# Designing a nanobody against an AsnC/Lrp ligand-binding domain

The target was an archaeal transcription regulator AsnC/Lrp ligand binding domain-containing protein.

Target sequence: MAYGVLLLKVEWKNLREVIKKVAELEKVVDVFPVYGEYDVVVIIEGEDYAEIATITSEVNGYRGVKRSETLVAG

Starting nanobody, numbered sequentially: QVQLVESGGGLVQAGGSLRLSCAASGSVHSIEGMGWYRQAPGKQREVVATSTLGEPPKYADSVKGRFTISRDNDKNTVDLQMNNLKPEDTADYYCRAAIEPAPGWLRIYWGQGTQVTVSS

Predicted structure:
């Protein structure tokens, strides 16, 4: 298994929508708003790093997500 | 602090019915959604049915018309009524919940699972 931390910058009007949609992903463990350069943190537990990258790519396509950065445990 | 406990699994003949129940206990403030997943031997876990606040229930195509999800917000439970069961429905069934520990924060909880076996 592999852990990822996904940092999202989102349009403020879509904040709740993004959080709810991310929470629907099977591999998500936590999702919550934060203050700072990014607006949302997502904790993901994937089978491997390739799965985390796939989830990251999907989330980048969500309405209201401006950009993301993924940190992987290693 | 939050636990999900499933019940209602067992052995049933094809064409029969079972009702699964999942109760959330502990410090539960707000439950955004609850649902059921299943995993058959050698297969990946798949979503079966979900109940999200303010939305109609959603079902996997393979169970539409046979399974009904229902939620009791007073008891913090979600049930899955499974009718006209088929051998293909044999799996471990898991409860999943998205619960708010704080405003805007969704944390995911999983139950330990309950086994459903459908014999021909």
């Amino acid at each position: 298994m592999a852990y990822g931390v996904l940092l999202l910058k989102v349009e403020w009007k879509n904040l709740r929508e993004v959080i709810k949609k991310v929470a629907e992903l099977e591999k998500v463990v936590d999702v919550f708003p934060v203050y700072g350069e990014y607006d949302v943190v997502v904790i993901i537990e994937g089978e491997d790093y390739a799965e985390i990258a796939t989830i990251t790519s999907e989330v980048n396509g969500y309405r209201g997500v401006k950009r993301s950065e993924t940190l992987v445990a290693g | 602090q939050v636990q999900l406990v499933e019940s209602g699994g067992g052995l049933v003949q094809a064409g029969g019915s079972l009702r699964l129940s999942c109760a959330a206990s502990g410090s539960v403030h707000s439950i955004e959604g609850m649902g059921w997943y299943r995993q058959a031997p050698g297969k990946q876990r798949e979503v079966v049915a979900t109940s999200t606040l303010g939305e109609p229930p959603k079902y996997a195509d393979s169970v539409k018309g046979r399974f009904t999800i229902s939620r009791d917000n007073d008891k913090n439970t979600v049930d899955l009524q499974m009718n006209n069961l088929k051998p293909e429905d044999t799996a471990d069934y898991y409860c999943r919940a998205a619960i708010e520990p704080a405003p805007g924060w969704l944390r995911i909880y999983w139950g330990q699972g309950t086994q459903v076996t459908v014999s021909s």

All structures and effects described here were predicted, and none was measured.

## 1. Positions 96 and 104

The first trial combined p.Arg96Gly and p.Gly104Lys in CDR3. Arg96 had hydrogen-bonded to the target backbone at Ala23 and Leu25, while Gly104 grazed the patch around target Ile19 and Pro33. Predicted binding was far weaker. The nanobody docked differently and neither new residue held a contact, perhaps because glycine removed an anchoring side chain.

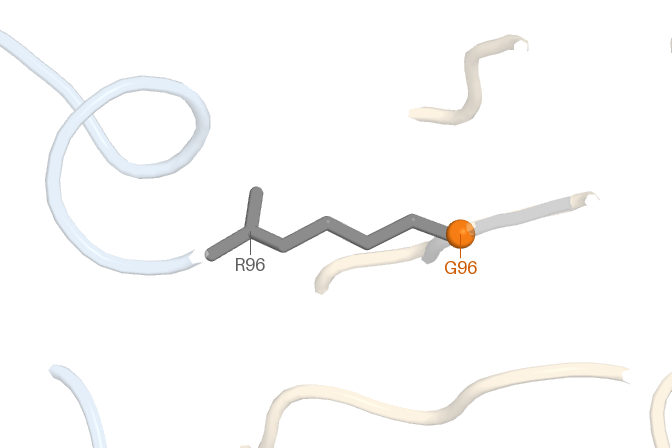
The p.Arg96Gly site, with no target residue near enough to draw; close-ups show old side chains gray, new ones orange and target residues blue. Here and below, any dashes link polar atoms that lie close in one sampled model; only those that persist from model to model count as bonds in the text.

## 2. Positions 104 and 107

The replacements p.Gly104Ile and p.Arg107Val altered the same glycine and an arginine salt-bridged to target Asp30. By the model, this variant was much less likely to bind. It had no reliable placement; valine's inability to engage the aspartate's charge may have contributed.

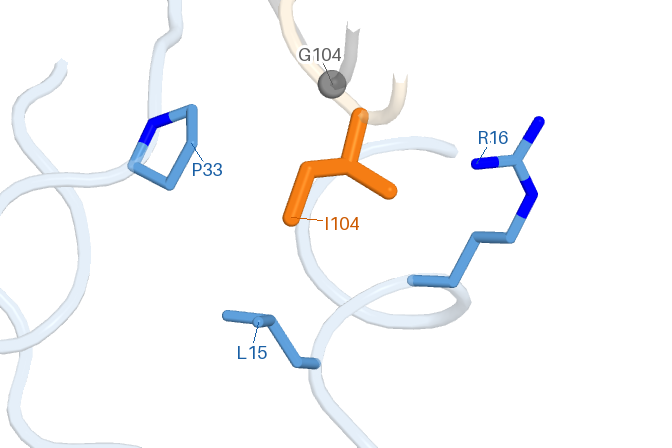
The p.Gly104Ile site with target Leu15, Arg16 and Pro33.

## 3. Positions 106 and 108

Next came p.Leu106Asp and p.Ile108Met in CDR3. Leu106 rested on target Ile19 and Ala23, and Ile108 on Val28 and Val29; their backbones hydrogen-bonded to target Val31 and Val29, respectively. The modelled interface deteriorated sharply. No dependable complex emerged, plausibly because a carboxylate is costly to bury against nonpolar residues.

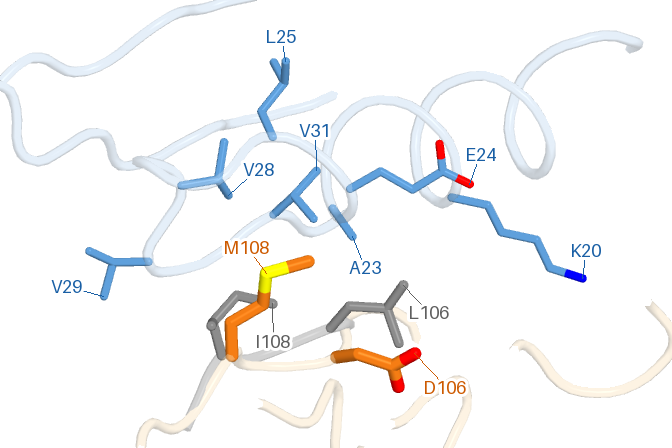
The p.Leu106Asp and p.Ile108Met sites with target Ala23, Val28, Val29 and Val31.

## 4. Positions 32 and 105

This trial paired p.Glu32Asp in CDR1 with p.Trp105Arg in CDR3. Glu32 formed a salt bridge with target Lys20; Trp105 hydrogen-bonded to target Asp30 and lay against Phe32. The pair was predicted to destabilize the complex severely. Asp32 kept the bridge, although near the like-charged target Glu24, whereas Arg105 found no stable partner. Losing the ring seemed the likelier cause.

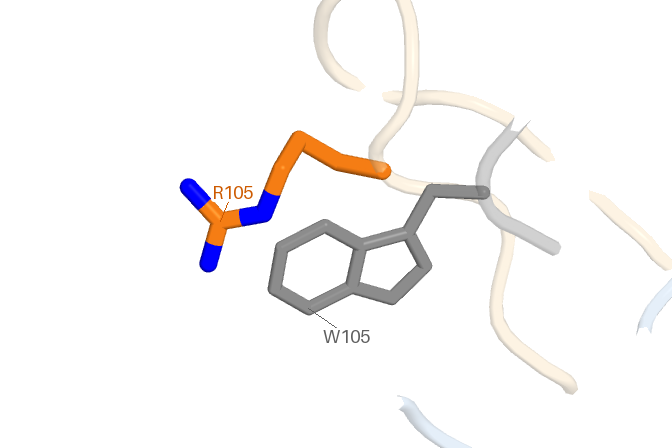
The p.Trp105Arg site, with no target residue within drawing range.

## 5. Positions 106 and 108

With p.Leu106Glu and p.Ile108Trp, the aliphatic residues covering target Ile19, Ala23, Val28 and Val29 changed again. The variant was predicted to bind far more weakly. Its position was uncertain, and either buried charge or added bulk could have disrupted the backbone pairing.

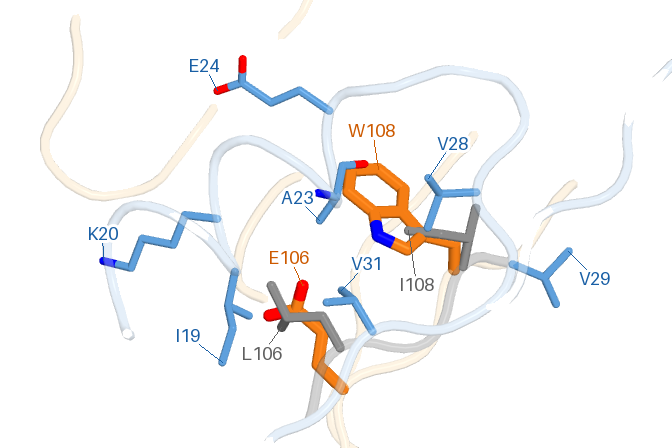
The p.Leu106Glu and p.Ile108Trp sites with target Ile19, Ala23, Val28 and Val29.

## 6. Positions 103 and 107

In CDR3, p.Pro103Ala replaced a residue brushing target Pro33, and p.Arg107Gln replaced the partner of target Asp30. Predicted binding was weaker. Gln107 only skimmed target Val31, and the nanobody shifted, pulling Trp105 from target Asp30 and Phe32. Binder Arg45 exchanged target Glu26 for Glu45. New framework contacts with target Met1 and the Glu26 backbone apparently did not compensate.

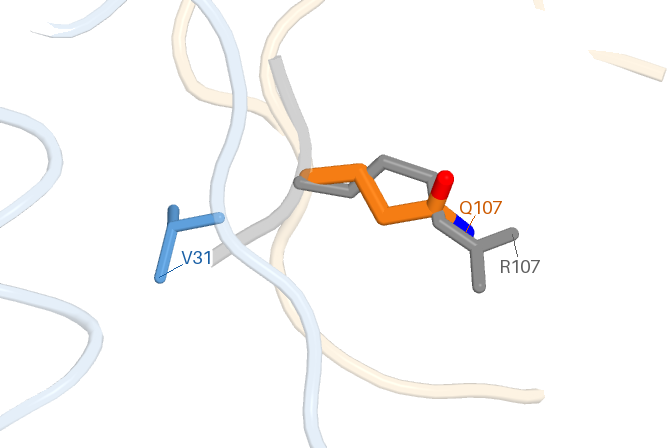
The p.Arg107Gln site with target Val31.

## 7. Positions 32, 52, 104 and 105

This trial combined p.Glu32Asp, p.Thr52Ile, p.Gly104Leu and p.Trp105His. Glu32 paired with target Lys20, Thr52 in CDR2 had no lasting contact, Gly104 barely reached the target, and Trp105 engaged target Asp30 and Phe32. The modelled interface improved, and the variant became the parent.

Ile52 now lay against target Glu24, and Leu104 against Leu15, Arg16 and Pro33. Asp32 preserved the salt bridge, while His105, also a ring bearing a hydrogen-bond donor, kept tryptophan's contacts. Added nonpolar packing probably helped, although no replacement was tested alone.

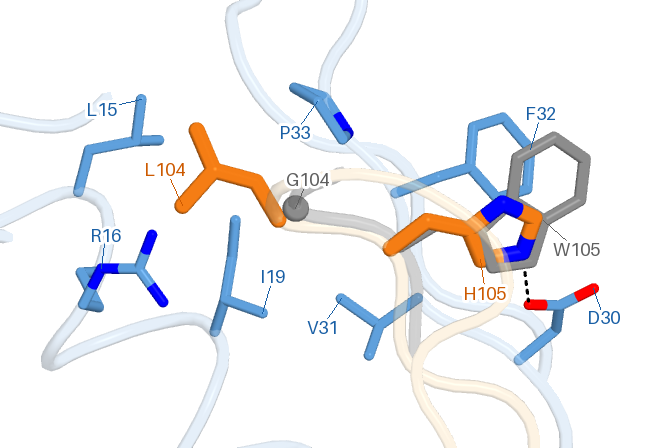
The p.Gly104Leu and p.Trp105His sites with target Leu15, Arg16, Asp30, Phe32 and Pro33.

## 8. Positions 29 and 53

The replacements were p.His29Thr, at a CDR1 residue without steady contact, and p.Leu53Ser, at a CDR2 residue whose backbone hydrogen-bonded to target Lys20. The variant was predicted to bind more tightly and became the parent. Thr29 remained unengaged, Ser53 only grazed target Lys20, and binder Lys58 lost a salt bridge to target Glu24. The contacts did not explain the gain.

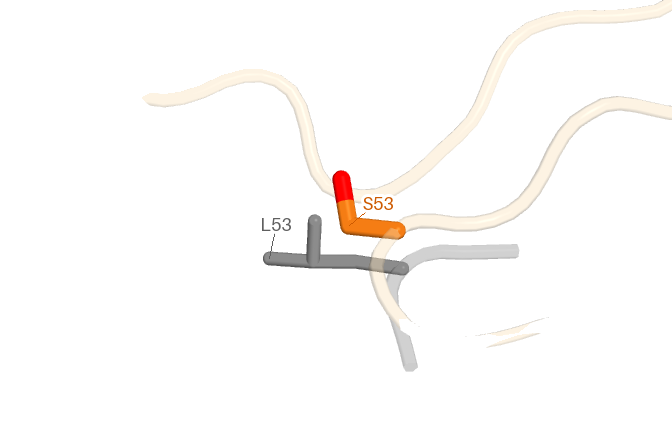
The p.Leu53Ser site, with no target residue close enough to show.

## 9. Positions 30, 57, 104 and 108

Here p.Ser30Gly, p.Pro57Leu, p.Leu104Gly and p.Ile108Pro were combined. Ser30 and Pro57 had no persistent contacts, Leu104 covered the patch around target Leu15, and Ile108 paired with the backbone of target Val29. Binding became much less likely, by the model. No convincing arrangement was found, possibly because proline lacks the amide hydrogen used in strand pairing and glycine surrendered leucine's packing.

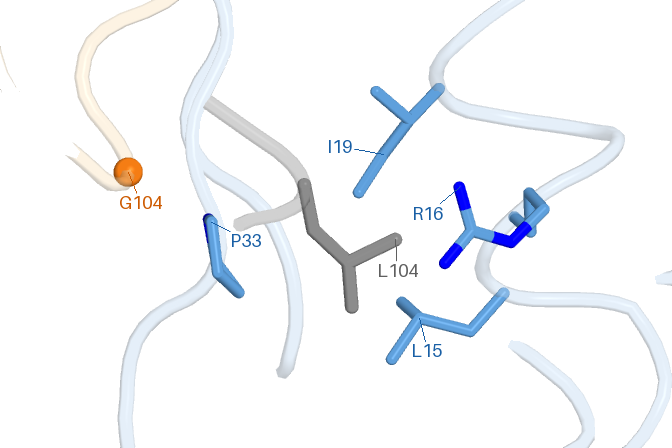
The p.Leu104Gly site with target Leu15, Arg16, Ile19 and Pro33.

## 10. Positions 32 and 96

The pair p.Asp32Ile and p.Arg96Gly altered the partners of target Lys20 and of the target backbone at Ala23 and Leu25. The modelled interface deteriorated greatly. The nanobody could not be placed with confidence, presumably because neither new side chain could supply those polar interactions.

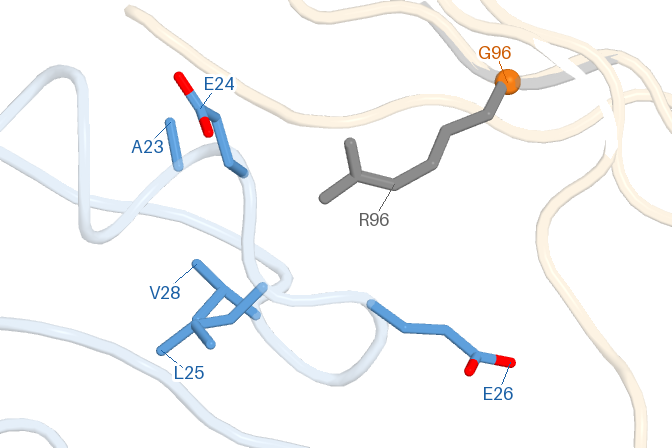
The p.Arg96Gly site with target Ala23, Glu24 and Leu25.

## 11. Positions 106 and 107

This trial introduced p.Leu106Met and p.Arg107Asn. Leu106 contacted target Ile19, Lys20 and Ala23, and Arg107 was salt-bridged to target Asp30. Predicted binding was much weaker. Met106 kept the backbone bond and touched target Ala23 and Val31, but left Ile19 and Lys20; Asn107 hydrogen-bonded to target Asp30. Even similar chemistry seemed insufficient without the original side chains' shape and reach.

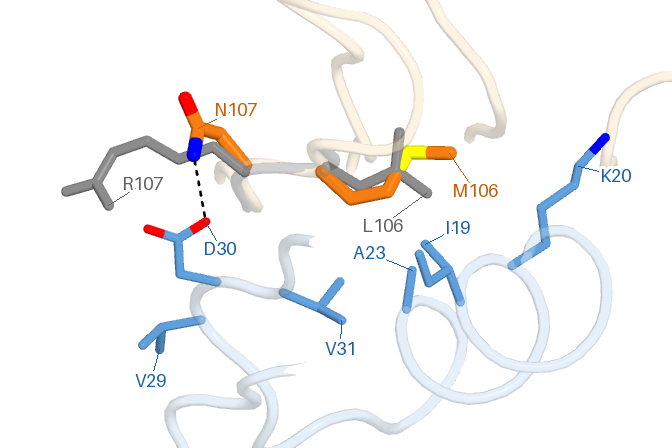
The p.Leu106Met and p.Arg107Asn sites with target Ile19, Ala23, Asp30 and Val31.

## 12. Positions 53 and 106

The replacement p.Ser53Gln, at a residue skimming target Lys20, accompanied p.Leu106Trp, at the leucine seated against the target helix. Together they were predicted to destabilize the complex greatly. No trustworthy placement resulted; the indole may have been too large for the space between helix and strand.

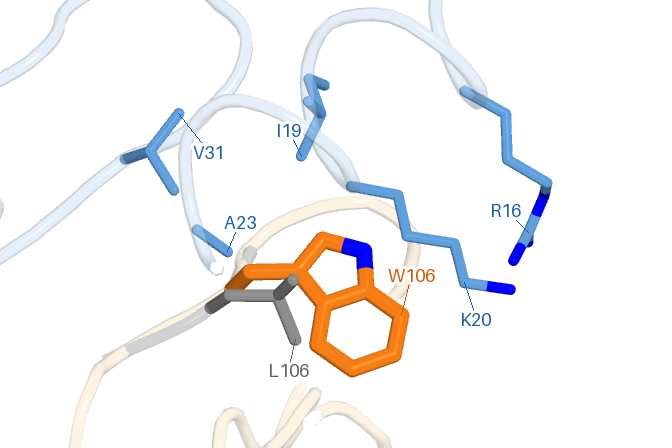
The p.Leu106Trp site with target Ile19, Lys20, Ala23 and Val31.

## 13. Positions 57 and 101

Next, p.Pro57Leu in CDR2 and p.Pro101Glu in CDR3 replaced prolines without steady target contacts. Predicted binding was stronger, and this variant became the parent. Neither new residue engaged the target, but binder Glu100 gained a salt bridge to target Arg16, and the Ser53 backbone bonded to target Lys20. Arg107 lost its salt bridge while still resting on target Asp30. Removing the prolines may have let the loops settle differently.

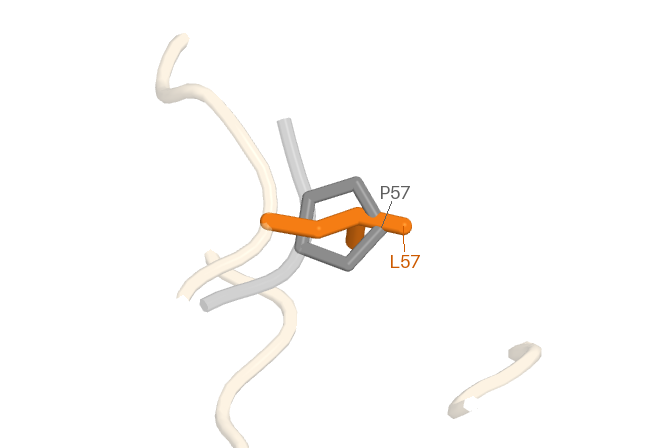
The p.Pro57Leu site, with no target residue near enough to appear.

## 14. Positions 96 and 106

With p.Arg96Trp and p.Leu106His, rings replaced the arginine bonded to the target backbone at Ala23 and Leu25 and the leucine against target Ile19, Lys20 and Ala23. The model judged this variant far less likely to bind. The nanobody moved to another surface, with Trp96 on target Tyr49, Ala50 and Ala53, and His106 on Tyr49 and Val72. The rings probably fitted the original site poorly.

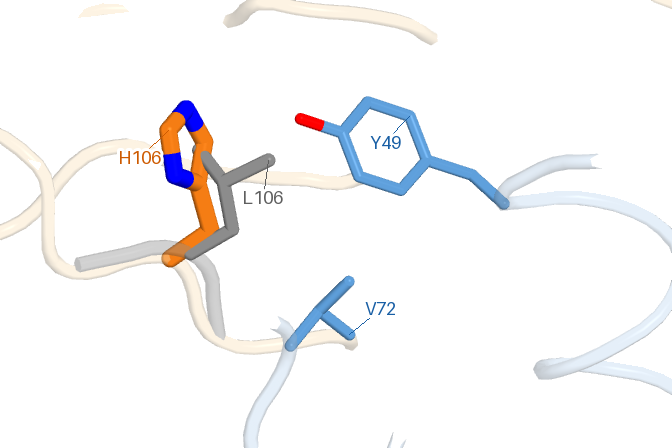
The p.Leu106His site with target Tyr49 and Val72.

## 15. Positions 52, 96, 104 and 107

This trial combined p.Ile52Arg, p.Arg96Lys, p.Leu104Ala and p.Arg107Tyr. The original residues contacted, respectively, target Glu24, the Ala23 and Leu25 backbone, the Leu15 patch, and Asp30. The modelled interface deteriorated severely. Without a reliable structure the cause stayed unresolved, although lysine lacks arginine's forked hydrogen-bonding group and alanine covers less surface than leucine.

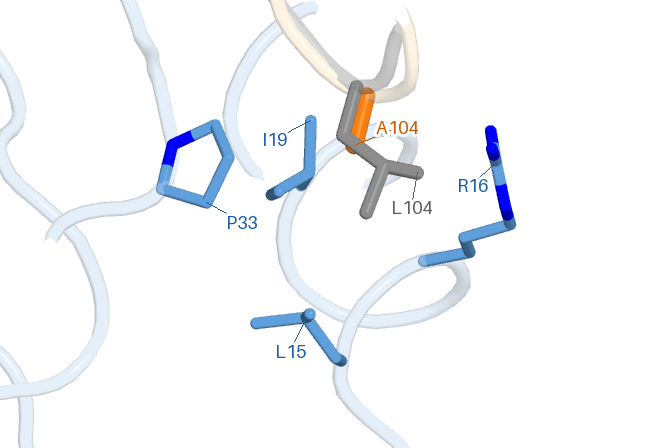
The p.Leu104Ala site with target Leu15, Arg16, Ile19 and Pro33.

## 16. Positions 96 and 104

The replacements p.Arg96Gln and p.Leu104Phe changed the residue bonded to the target backbone at Ala23 and Leu25 and the one covering target Leu15, Arg16 and Pro33. The variant was predicted to bind much more weakly. Phe104 retained that packing and also reached target Ile19, but Gln96 held no contact and binder Ile108 left target Val28. This pointed toward the loss of arginine, without excluding an effect of phenylalanine.

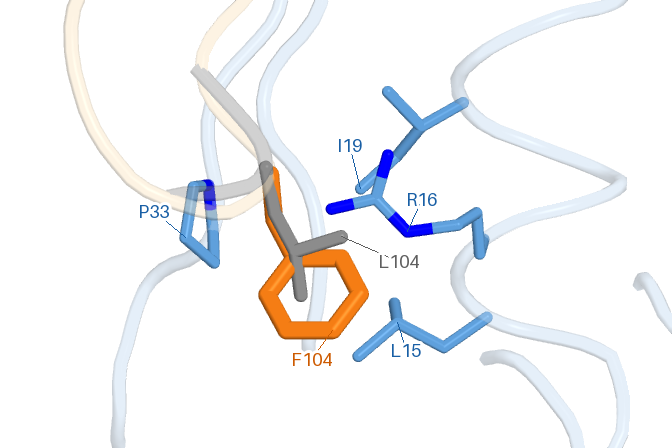
The p.Leu104Phe site with target Leu15, Arg16, Ile19 and Pro33.

## What the predictions favored

The best design came from trial 13 and carried the replacements of trials 7, 8 and 13. Its interface was confidently modelled, and its predicted binding was far stronger than that of the starting nanobody.

Final sequence: QVQLVESGGGLVQAGGSLRLSCAASGSVTSIDGMGWYRQAPGKQREVVATSISGEPLKYADSVKGRFTISRDNDKNTVDLQMNNLKPEDTADYYCRAAIEEAPLHLRIYWGQGTQVTVSS

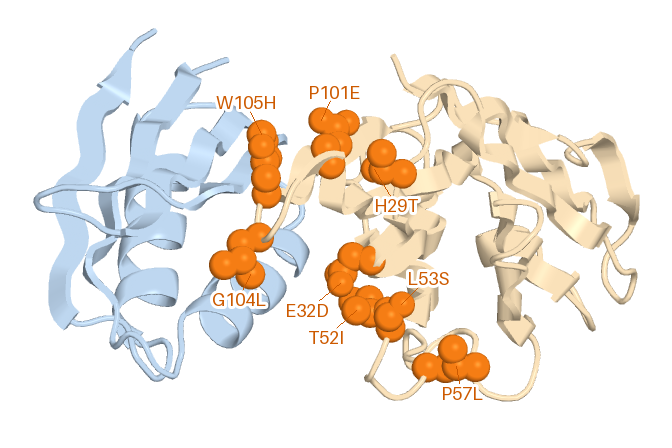
The final complex, with the target pale blue, the binder pale orange and side chains differing from the start as orange spheres.

The predictions favored a CDR3 paired with the target strand at Val29 and Val31, with aliphatic Ile108 over the valines and Leu106 against the helix. Beside them, the preferred residues were leucine at 104 for the Leu15 and Pro33 patch, a hydrogen-bonding ring at 105 for target Asp30 and Phe32, and arginine at 107, also against Asp30. Arg96 anchored the target backbone at the helix end, and every variant lacking it fared far worse.

Around this core, the favored design placed acidic residues at 32 and 100 opposite target Lys20 and Arg16, and basic residues at 45 and 58 opposite target Glu26 and Glu24. Ile52 also covered target Glu24, while framework Tyr37 and Trp110 covered target Glu26.

The predictions argued against replacing Arg96 or Arg107, putting charge or large rings at 106, putting proline or tryptophan at 108, and removing the ring at 105. Because replacements always came in combination, each of these preferences remained an inference.